# Design review: a minibinder for a Bacteroidales sulfotransferase family protein

The target is a sulfotransferase family protein from a Bacteroidales bacterium, possibly a single domain of it.

Target sequence: MRCFIFGTGRCGTVAIAQAFKNAINYTVANESLCSLLEYPDNHIEVNPQLRLRMDELVQKYPDAIFVWLKRNTKAVEKSYANLDNKMWIEAWWSFNNKIRPTENTAAAVIAVRNIEKMCEDAWKTIKNKKCRSIKMDIDFIKNDFINLWNTLGCEGDLKSAINSLKVPVNTTAERNKY

Starting binder sequence: SLKEKVANIKTVEEFKELSLEYIKKEGGMLGLFLFESLMILAKAKPEDKPQVLKSLKKQVEKQIKKEQ

Modelled complex:
Amino acid sequence: MRCFIFGTGRCGTVAIAQAFKNAINYTVANESLCSLLEYPDNHIEVNPQLRLRMDELVQKYPDAIFVWLKRNTKAVEKSYANLDNKMWIEAWWSFNNKIRPTENTAAAVIAVRNIEKMCEDAWKTIKNKKCRSIKMDIDFIKNDFINLWNTLGCEGDLKSAINSLKVPVNTTAERNKY
Amino acid sequence: SLKEKVANIKTVEEFKELSLEYIKKEGGMLGLFLFESLMILAKAKPEDKPQVLKSLKKQVEKQIKKEQ
Repeated sequence: MRCFIFGTGRCGTVAIAQAFKNAINYTVANESLCSLLEYPDNHIEVNPQLRLRMDELVQKYPDAIFVWLKRNTKAVEKSYANLDNKMWIEAWWSFNNKIRPTENTAAAVIAVRNIEKMCEDAWKTIKNKKCRSIKMDIDFIKNDFINLWNTLGCEGDLKSAINSLKVPVNTTAERNKY
Repeated sequence: SLKEKVANIKTVEEFKELSLEYIKKEGGMLGLFLFESLMILAKAKPEDKPQVLKSLKKQVEKQIKKEQ
């Protein structure tokens, strides 16, 4: 079984990948370098950028489970606005020549709107192909995670997996160190 | 036209140059799409980049159609 988890980014992708690493019968990657979309059987790929190539992915793996990992939009906007990544700031600048890098809040709102639109387009592609699909909310993740774990037939320490979801990882402060 | 420029891209460097120029001058939804496509292409193994480029060109062409 293959599982593909996508989203906007800044939506708990690192945390959910770490939780699924407790499954001993799956390989789990967070944003793997598989540019050819070649994934082994029994693989869980957590990768926000899959939204850009979803039509290729559903054609290649129609029997996979596709997961849109969601987070409150305002929280995503705040997380993007607080990133001190100059490459990302330059991309936000290109959306509106009136927005300077130091005015990240307005740029983040526009960027997240567009990224959510890409997620919506990816979701439509998944639904049109009639693939198995799940929406999950990081703010109410425990039951959704348990259901996905069981649907995938994961074997391992579920309690440890759930506990790892309680610890914040890849916070904006940690991201900005690098 | 932009559609014609994308169709004529043959190399990774041509795709990068067109994408960076568009991102800087136009931005928008397609600009963000191109920026994320460049990140995917940059992460690809050198031997895989020609195949990845073909895939990304198709996705960019689809995005252009959506916005026109």

However plausible they look, all structures and binding effects here are computed predictions, not measurements.

## 1. Positions 48 and 59

The predicted effect of D to Y at position 48, together with Q to Y at position 59, is strongly detrimental to binding. In the parent, here the starting design, both residues lie on binder helix 4, with D48 against target L36 and Q59 against target R53. The candidate has no reliable bound structure. Two bulky rings may crowd this face of the helix, but their effects cannot be separated.

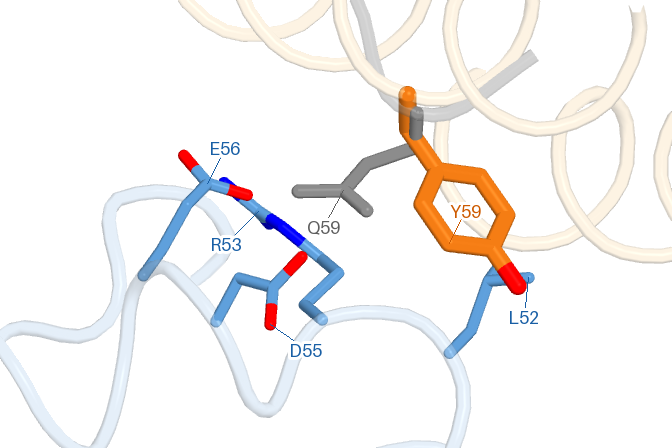
Q to Y at position 59 near target L52, R53, D55 and E56, with the old side chain gray, the new one orange and target residues blue. These views use one predicted model apiece and draw its polar contacts as dashes; the discussion ignores those that don't recur across predictions.

## 2. Positions 36 and 56

Next to the parent, the candidate with E to L at position 36 and L to R at position 56 is predicted to bind worse. Binder E36, on helix 3, forms a salt bridge with target R51 and rests against target L52, while binder L56 only grazes target R53. The new complex cannot be modelled with confidence. Leucine cannot keep the salt bridge, and arginine at 56 would bring positive charge near R53, so either could be responsible.

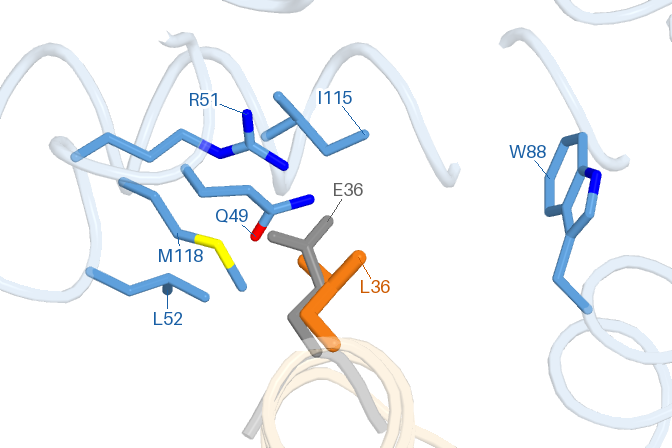
E to L at position 36, with target Q49, R51, L52, W88, I115 and M118.

## 3. Position 52

Swapped into the parent, V to I at position 52 severely impairs predicted binding. Binder V52, on helix 4, sits against S35 in a target loop, and with isoleucine no dependable placement emerges. The substitution adds just one methylene group, which suggests there is little spare room beside this loop.

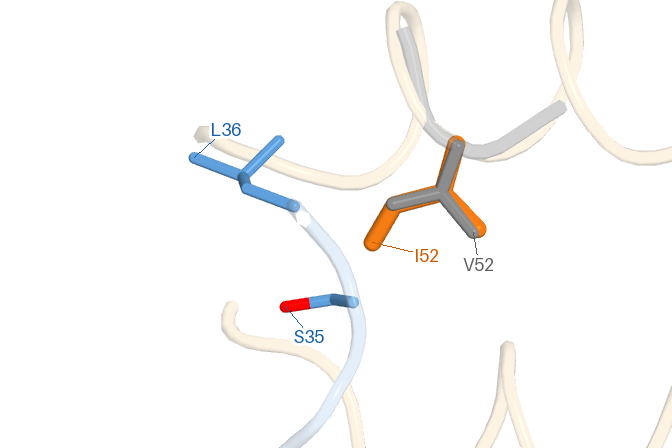
V to I at position 52, beside target S35 and L36.

## 4. Position 33

Relative to the parent, F to P at position 33 seems to disfavor complex formation in the prediction. Binder F33 lies against the hydrophobic target residues L52 and M118, whereas the candidate's position on the target is uncertain. Proline removes that ring and lacks the backbone NH used in helical hydrogen bonding, so it probably costs both packing and the regular shape of helix 3.

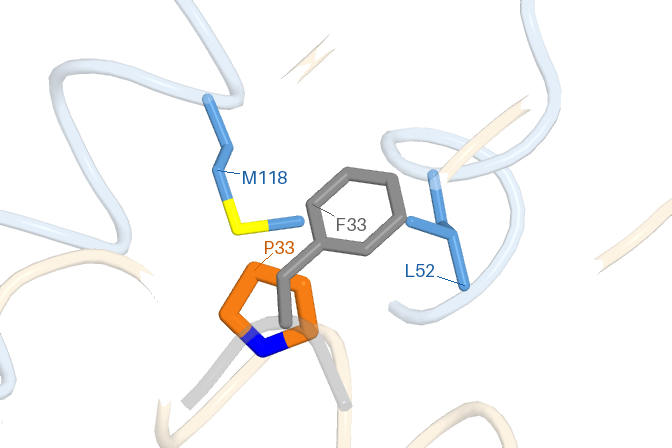
F to P at position 33, with target L52 and M118.

## 5. Position 35

The computed effect of F to Y at position 35 on binding is roughly neutral. On binder helix 3, phenylalanine contacts target W88, while tyrosine contacts target A91 instead. The site appears to accept an aromatic ring in more than one arrangement, with no evident benefit from the hydroxyl. The parent keeps F35.

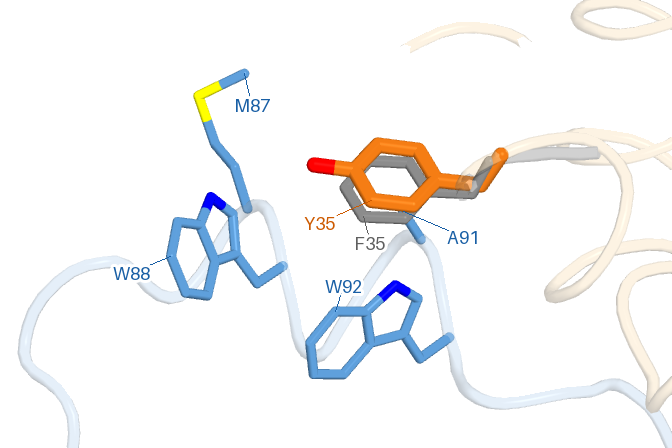
F to Y at position 35, among target M87, W88, A91 and W92.

## 6. Position 52

Compared with the parent, the candidate with V to T at position 52 is expected to bind better. Threonine rests against target S35 just as valine does, so the contacts show no new interaction. It keeps valine's size and branching but exchanges a methyl for a hydroxyl. Together with the isoleucine result, this suggests that a small, partly polar side chain suits the neighboring serine. T52 is carried forward.

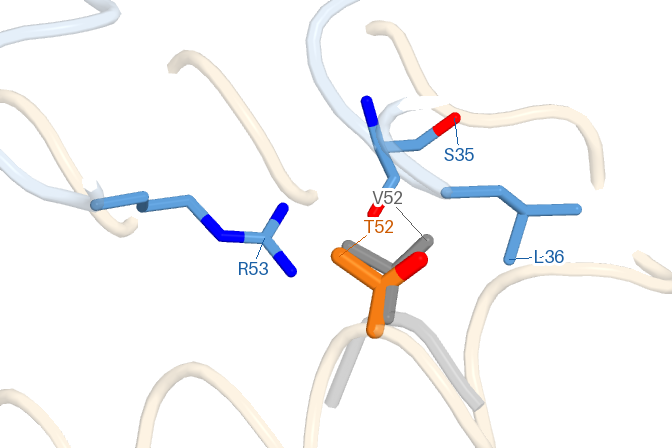
V to T at position 52, with target S35, L36 and R53.

## 7. Position 59

Introduced into the parent, Q to R at position 59 weakens predicted binding. Binder Q59 lies against target R53 and hydrogen bonds to target E56. Arginine trades these for a hydrogen bond to the backbone of target L52 and a salt bridge with target D55, and binder F35 picks up target M87. The new contacts look attractive and do not explain the decline. The parent retains Q59.

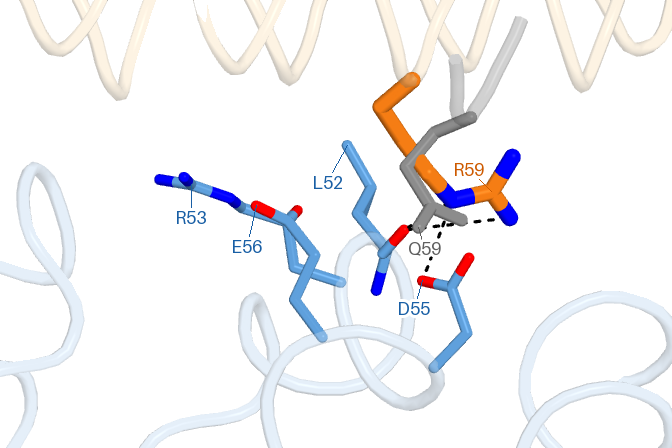
Q to R at position 59, with target L52, R53, D55 and E56.

## 8. Positions 36 and 45

In the model, E to R at position 36 with K to R at position 45 seems to strongly disfavor complex formation. The parent pairs binder E36 with target R51, and binder K45, in a loop, touches target L33. The candidate gives no trustworthy complex. Replacing a salt bridge with facing positive charges is a likely cause, although the substitution at 45 may contribute.

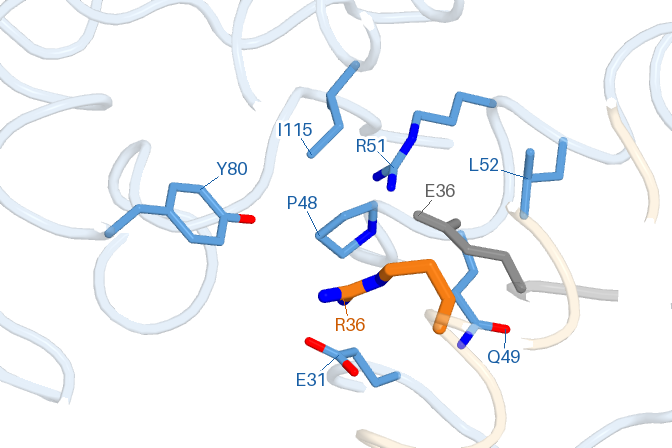
E to R at position 36, with target residues including Q49, R51, L52 and Y80.

## 9. Position 29

The predicted effect of M to F at position 29 on binding is favorable. Both side chains reach from binder helix 3 to N114, K117 and M118 on a target helix. A broad, rigid ring may cover this patch better than flexible methionine. Elsewhere, binder I40 shifts from target Q49 to R53, and binder Q59 settles against target E56, which loses its hydrogen bond from binder S55. F29 joins T52 in the parent.

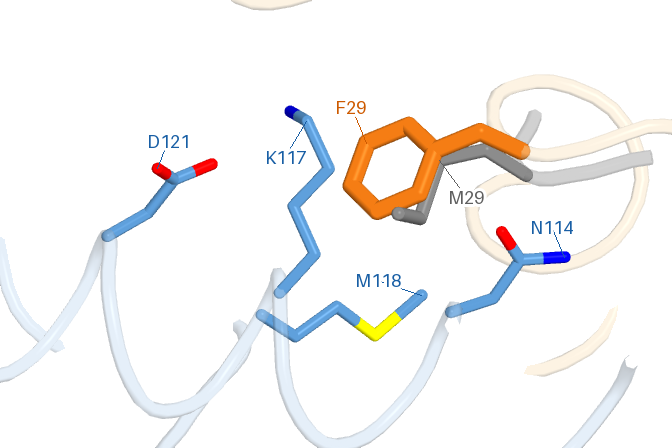
M to F at position 29, against target N114, K117, M118 and D121.

## 10. Positions 39 and 45

The candidate with M to Q at position 39 and K to R at position 45 is predicted to bind about as well as the parent. Binder M39, on helix 3, only brushes target Q49 and M87, whereas glutamine hydrogen bonds to Q49. At binder position 45, arginine loses lysine's contact with target L33. The changes may offset each other, or both may matter little, and neither is kept. Tolerance of R45 here points toward R36 as the problem in candidate 8.

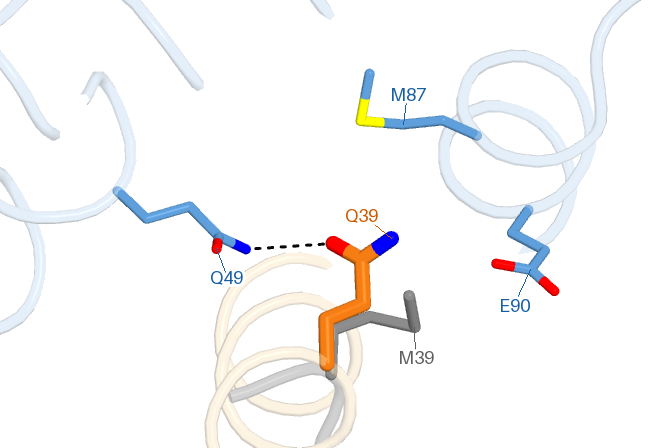
M to Q at position 39, near target Q49, M87 and E90.

## 11. Position 31

Placed in the parent, G to V at position 31 impairs computed binding. Neither residue makes lasting contact with the target, yet the interface shifts. Binder F35 leaves target W88, and binder I40 leaves target C34 and R53. Hydrogen bonds appear from binder T52 to target S35 and from binder S55 to target R53 and E56. Valine may alter how helix 3 sits, sacrificing packing that these bonds do not replace.

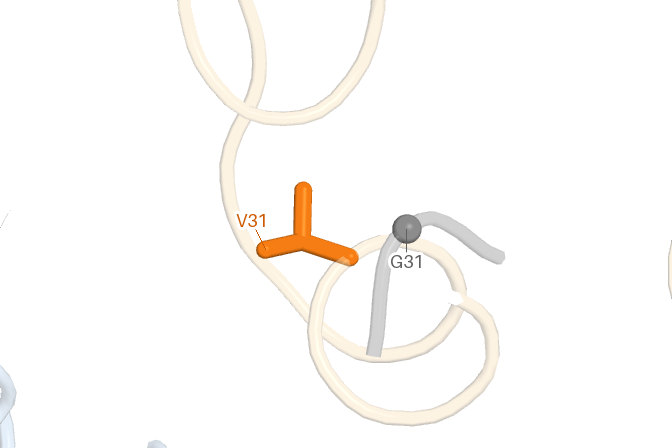
G to V at position 31, with no target residue close enough to be drawn.

## 12. Positions 32 and 59

Relative to the parent, L to A at position 32 with Q to R at position 59 seems to favor the modelled complex. Binder L32 contacts target W92, N114 and M118. Alanine keeps W92 and N114, while binder E36 now reaches M118. Binder R59 gives up glutamine's contact with target E56 and again bonds to the target's L52 backbone and D55.

Since R59 alone is unfavorable in an earlier parent, the smaller residue at 32 may let helix 3 seat better. However, A32 is never tried alone, and F29 has arrived in between, so the gain belongs to the pair. Both are carried forward.

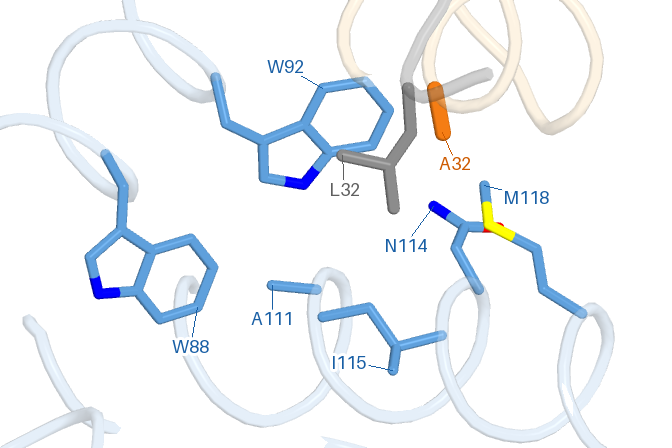
L to A at position 32, with target residues including W88, W92, N114 and M118.

## 13. Position 43

The effect of K to Y at position 43 on predicted binding is highly detrimental. Binder K43, on helix 3, has only glancing contact with target L33 and Q49, and tyrosine is similarly marginal against target L33 and M87. These contacts do not account for so large a drop. Lysine's charge or its role within the binder may matter.

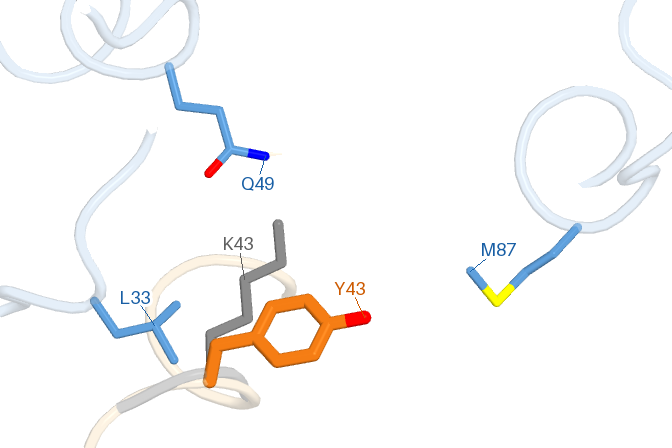
K to Y at position 43, near target L33, Q49 and M87.

## 14. Position 29

Next to the parent, the candidate with V to F's place, that is F to V at position 29, is predicted to bind far worse. Binder F29 spans target N114, K117 and M118, but with valine there is no convincing bound arrangement. Methionine and phenylalanine both cover this patch, and valine is probably too short to do so.

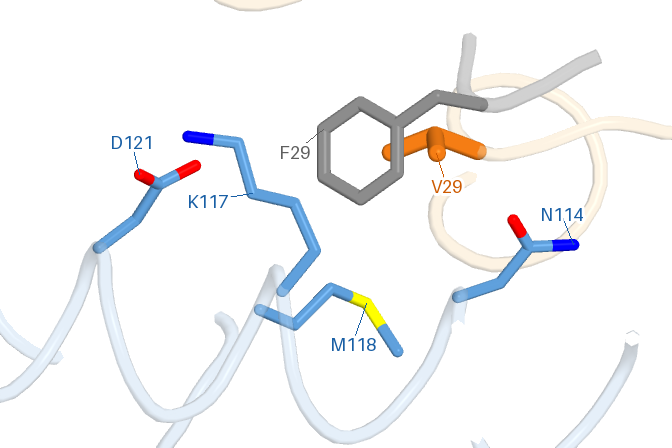
F to V at position 29, with target N114, K117, M118 and D121.

## 15. Position 26

Swapped into the parent, E to M at position 26 sharply reduces expected binding. Binder E26, on helix 2, just reaches target K98, while methionine has no persistent partner. Packing is lost between binder F29 and target N114, binder I40 and target C34, and binder L56 and target R53, although binder T52 gains a hydrogen bond to target S35. Even a loose attraction to K98 may help orient the binder.

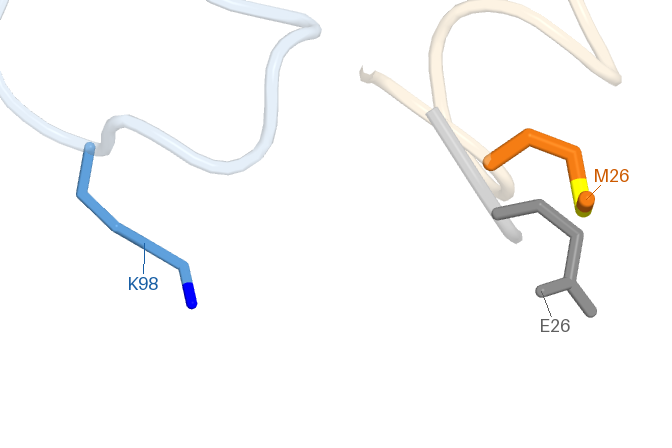
E to M at position 26, near target K98.

## 16. Position 43

Against the parent, K to S at position 43 seems to greatly disfavor complex formation in the model. Binder K43 only skims target L33 and Q49, yet the serine candidate cannot be placed reliably. Both a large and a small replacement fare badly, so bulk alone is an unlikely explanation. Each removes a positive charge and a long, flexible chain, but the contacts do not reveal which matters.

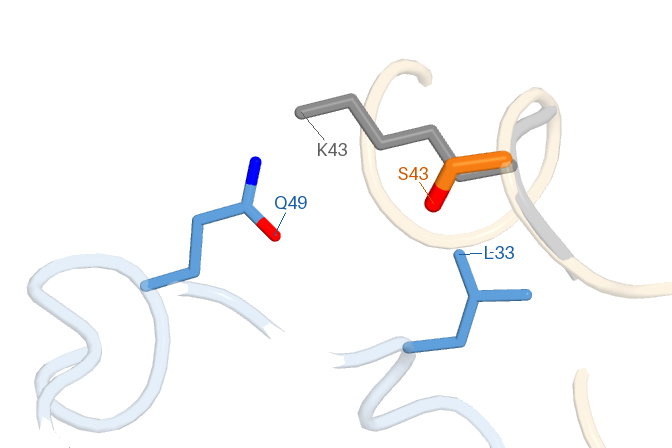
K to S at position 43, near target L33 and Q49.

## 17. Position 35

The predicted effect of F to W at position 35 on binding is about neutral. In this parent, binder F35 contacts target A91, W92 and F95, while tryptophan keeps only A91. As with tyrosine, a different aromatic ring appears to be tolerated without offering an advantage. F35 stays.

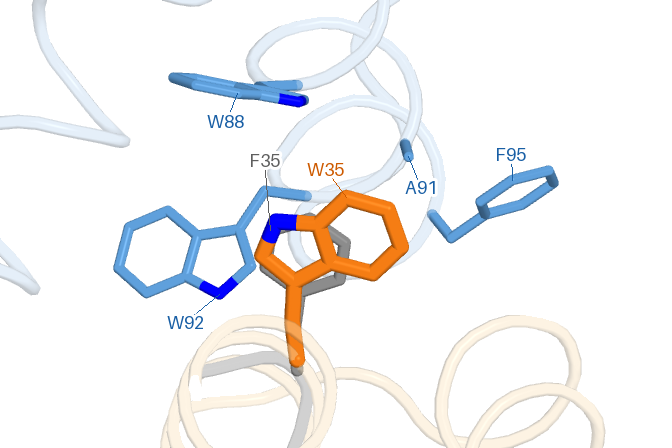
F to W at position 35, among target W88, A91, W92 and F95.

## The best design

Candidate 12 is the best overall, with a confidently modelled interface and far better predicted binding than the starting design. It carries M to F at position 29, L to A at position 32, V to T at position 52 and Q to R at position 59.

Final binder sequence: SLKEKVANIKTVEEFKELSLEYIKKEGGFLGAFLFESLMILAKAKPEDKPQTLKSLKKRVEKQIKKEQ

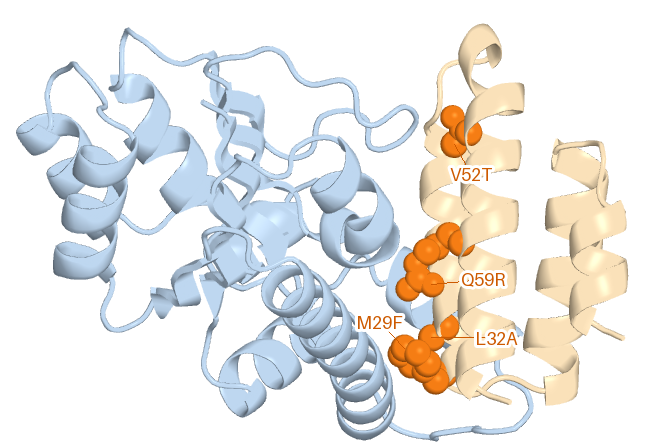
The whole final complex, with the target pale blue, the binder pale orange and side chains that differ from the start as orange spheres.

## What this target wants

On binder helix 3, the predictions favor a large hydrophobic residue at 29, with phenylalanine the best tried, over target N114, K117 and M118. They support keeping F33 against target L52 and an acidic residue at 36 opposite target R51. Position 35 accepts any of the three aromatics tried near target A91. Alanine at 32, beside target W92, is favored in combination with R59.

On binder helix 4, the predictions favor small, polar threonine at 52 against target S35. Binder R59 pairs with target D55, but improves the prediction only alongside A32, in a parent carrying F29. Binder I23 against target F95, I40 against target C34, Q49, L52 and R53, and the salt bridges from binder K62 and K66 to target D55 and D121 also feature in the modelled interface, though none is varied.

The predictions argue against valine at binder position 29, proline at 33, isoleucine at 52 and paired tyrosines at 48 and 59, and against designs that give up E36. They also favor retaining binder E26, G31 and K43, where every replacement tried lowers predicted binding despite little or no direct contact with the target.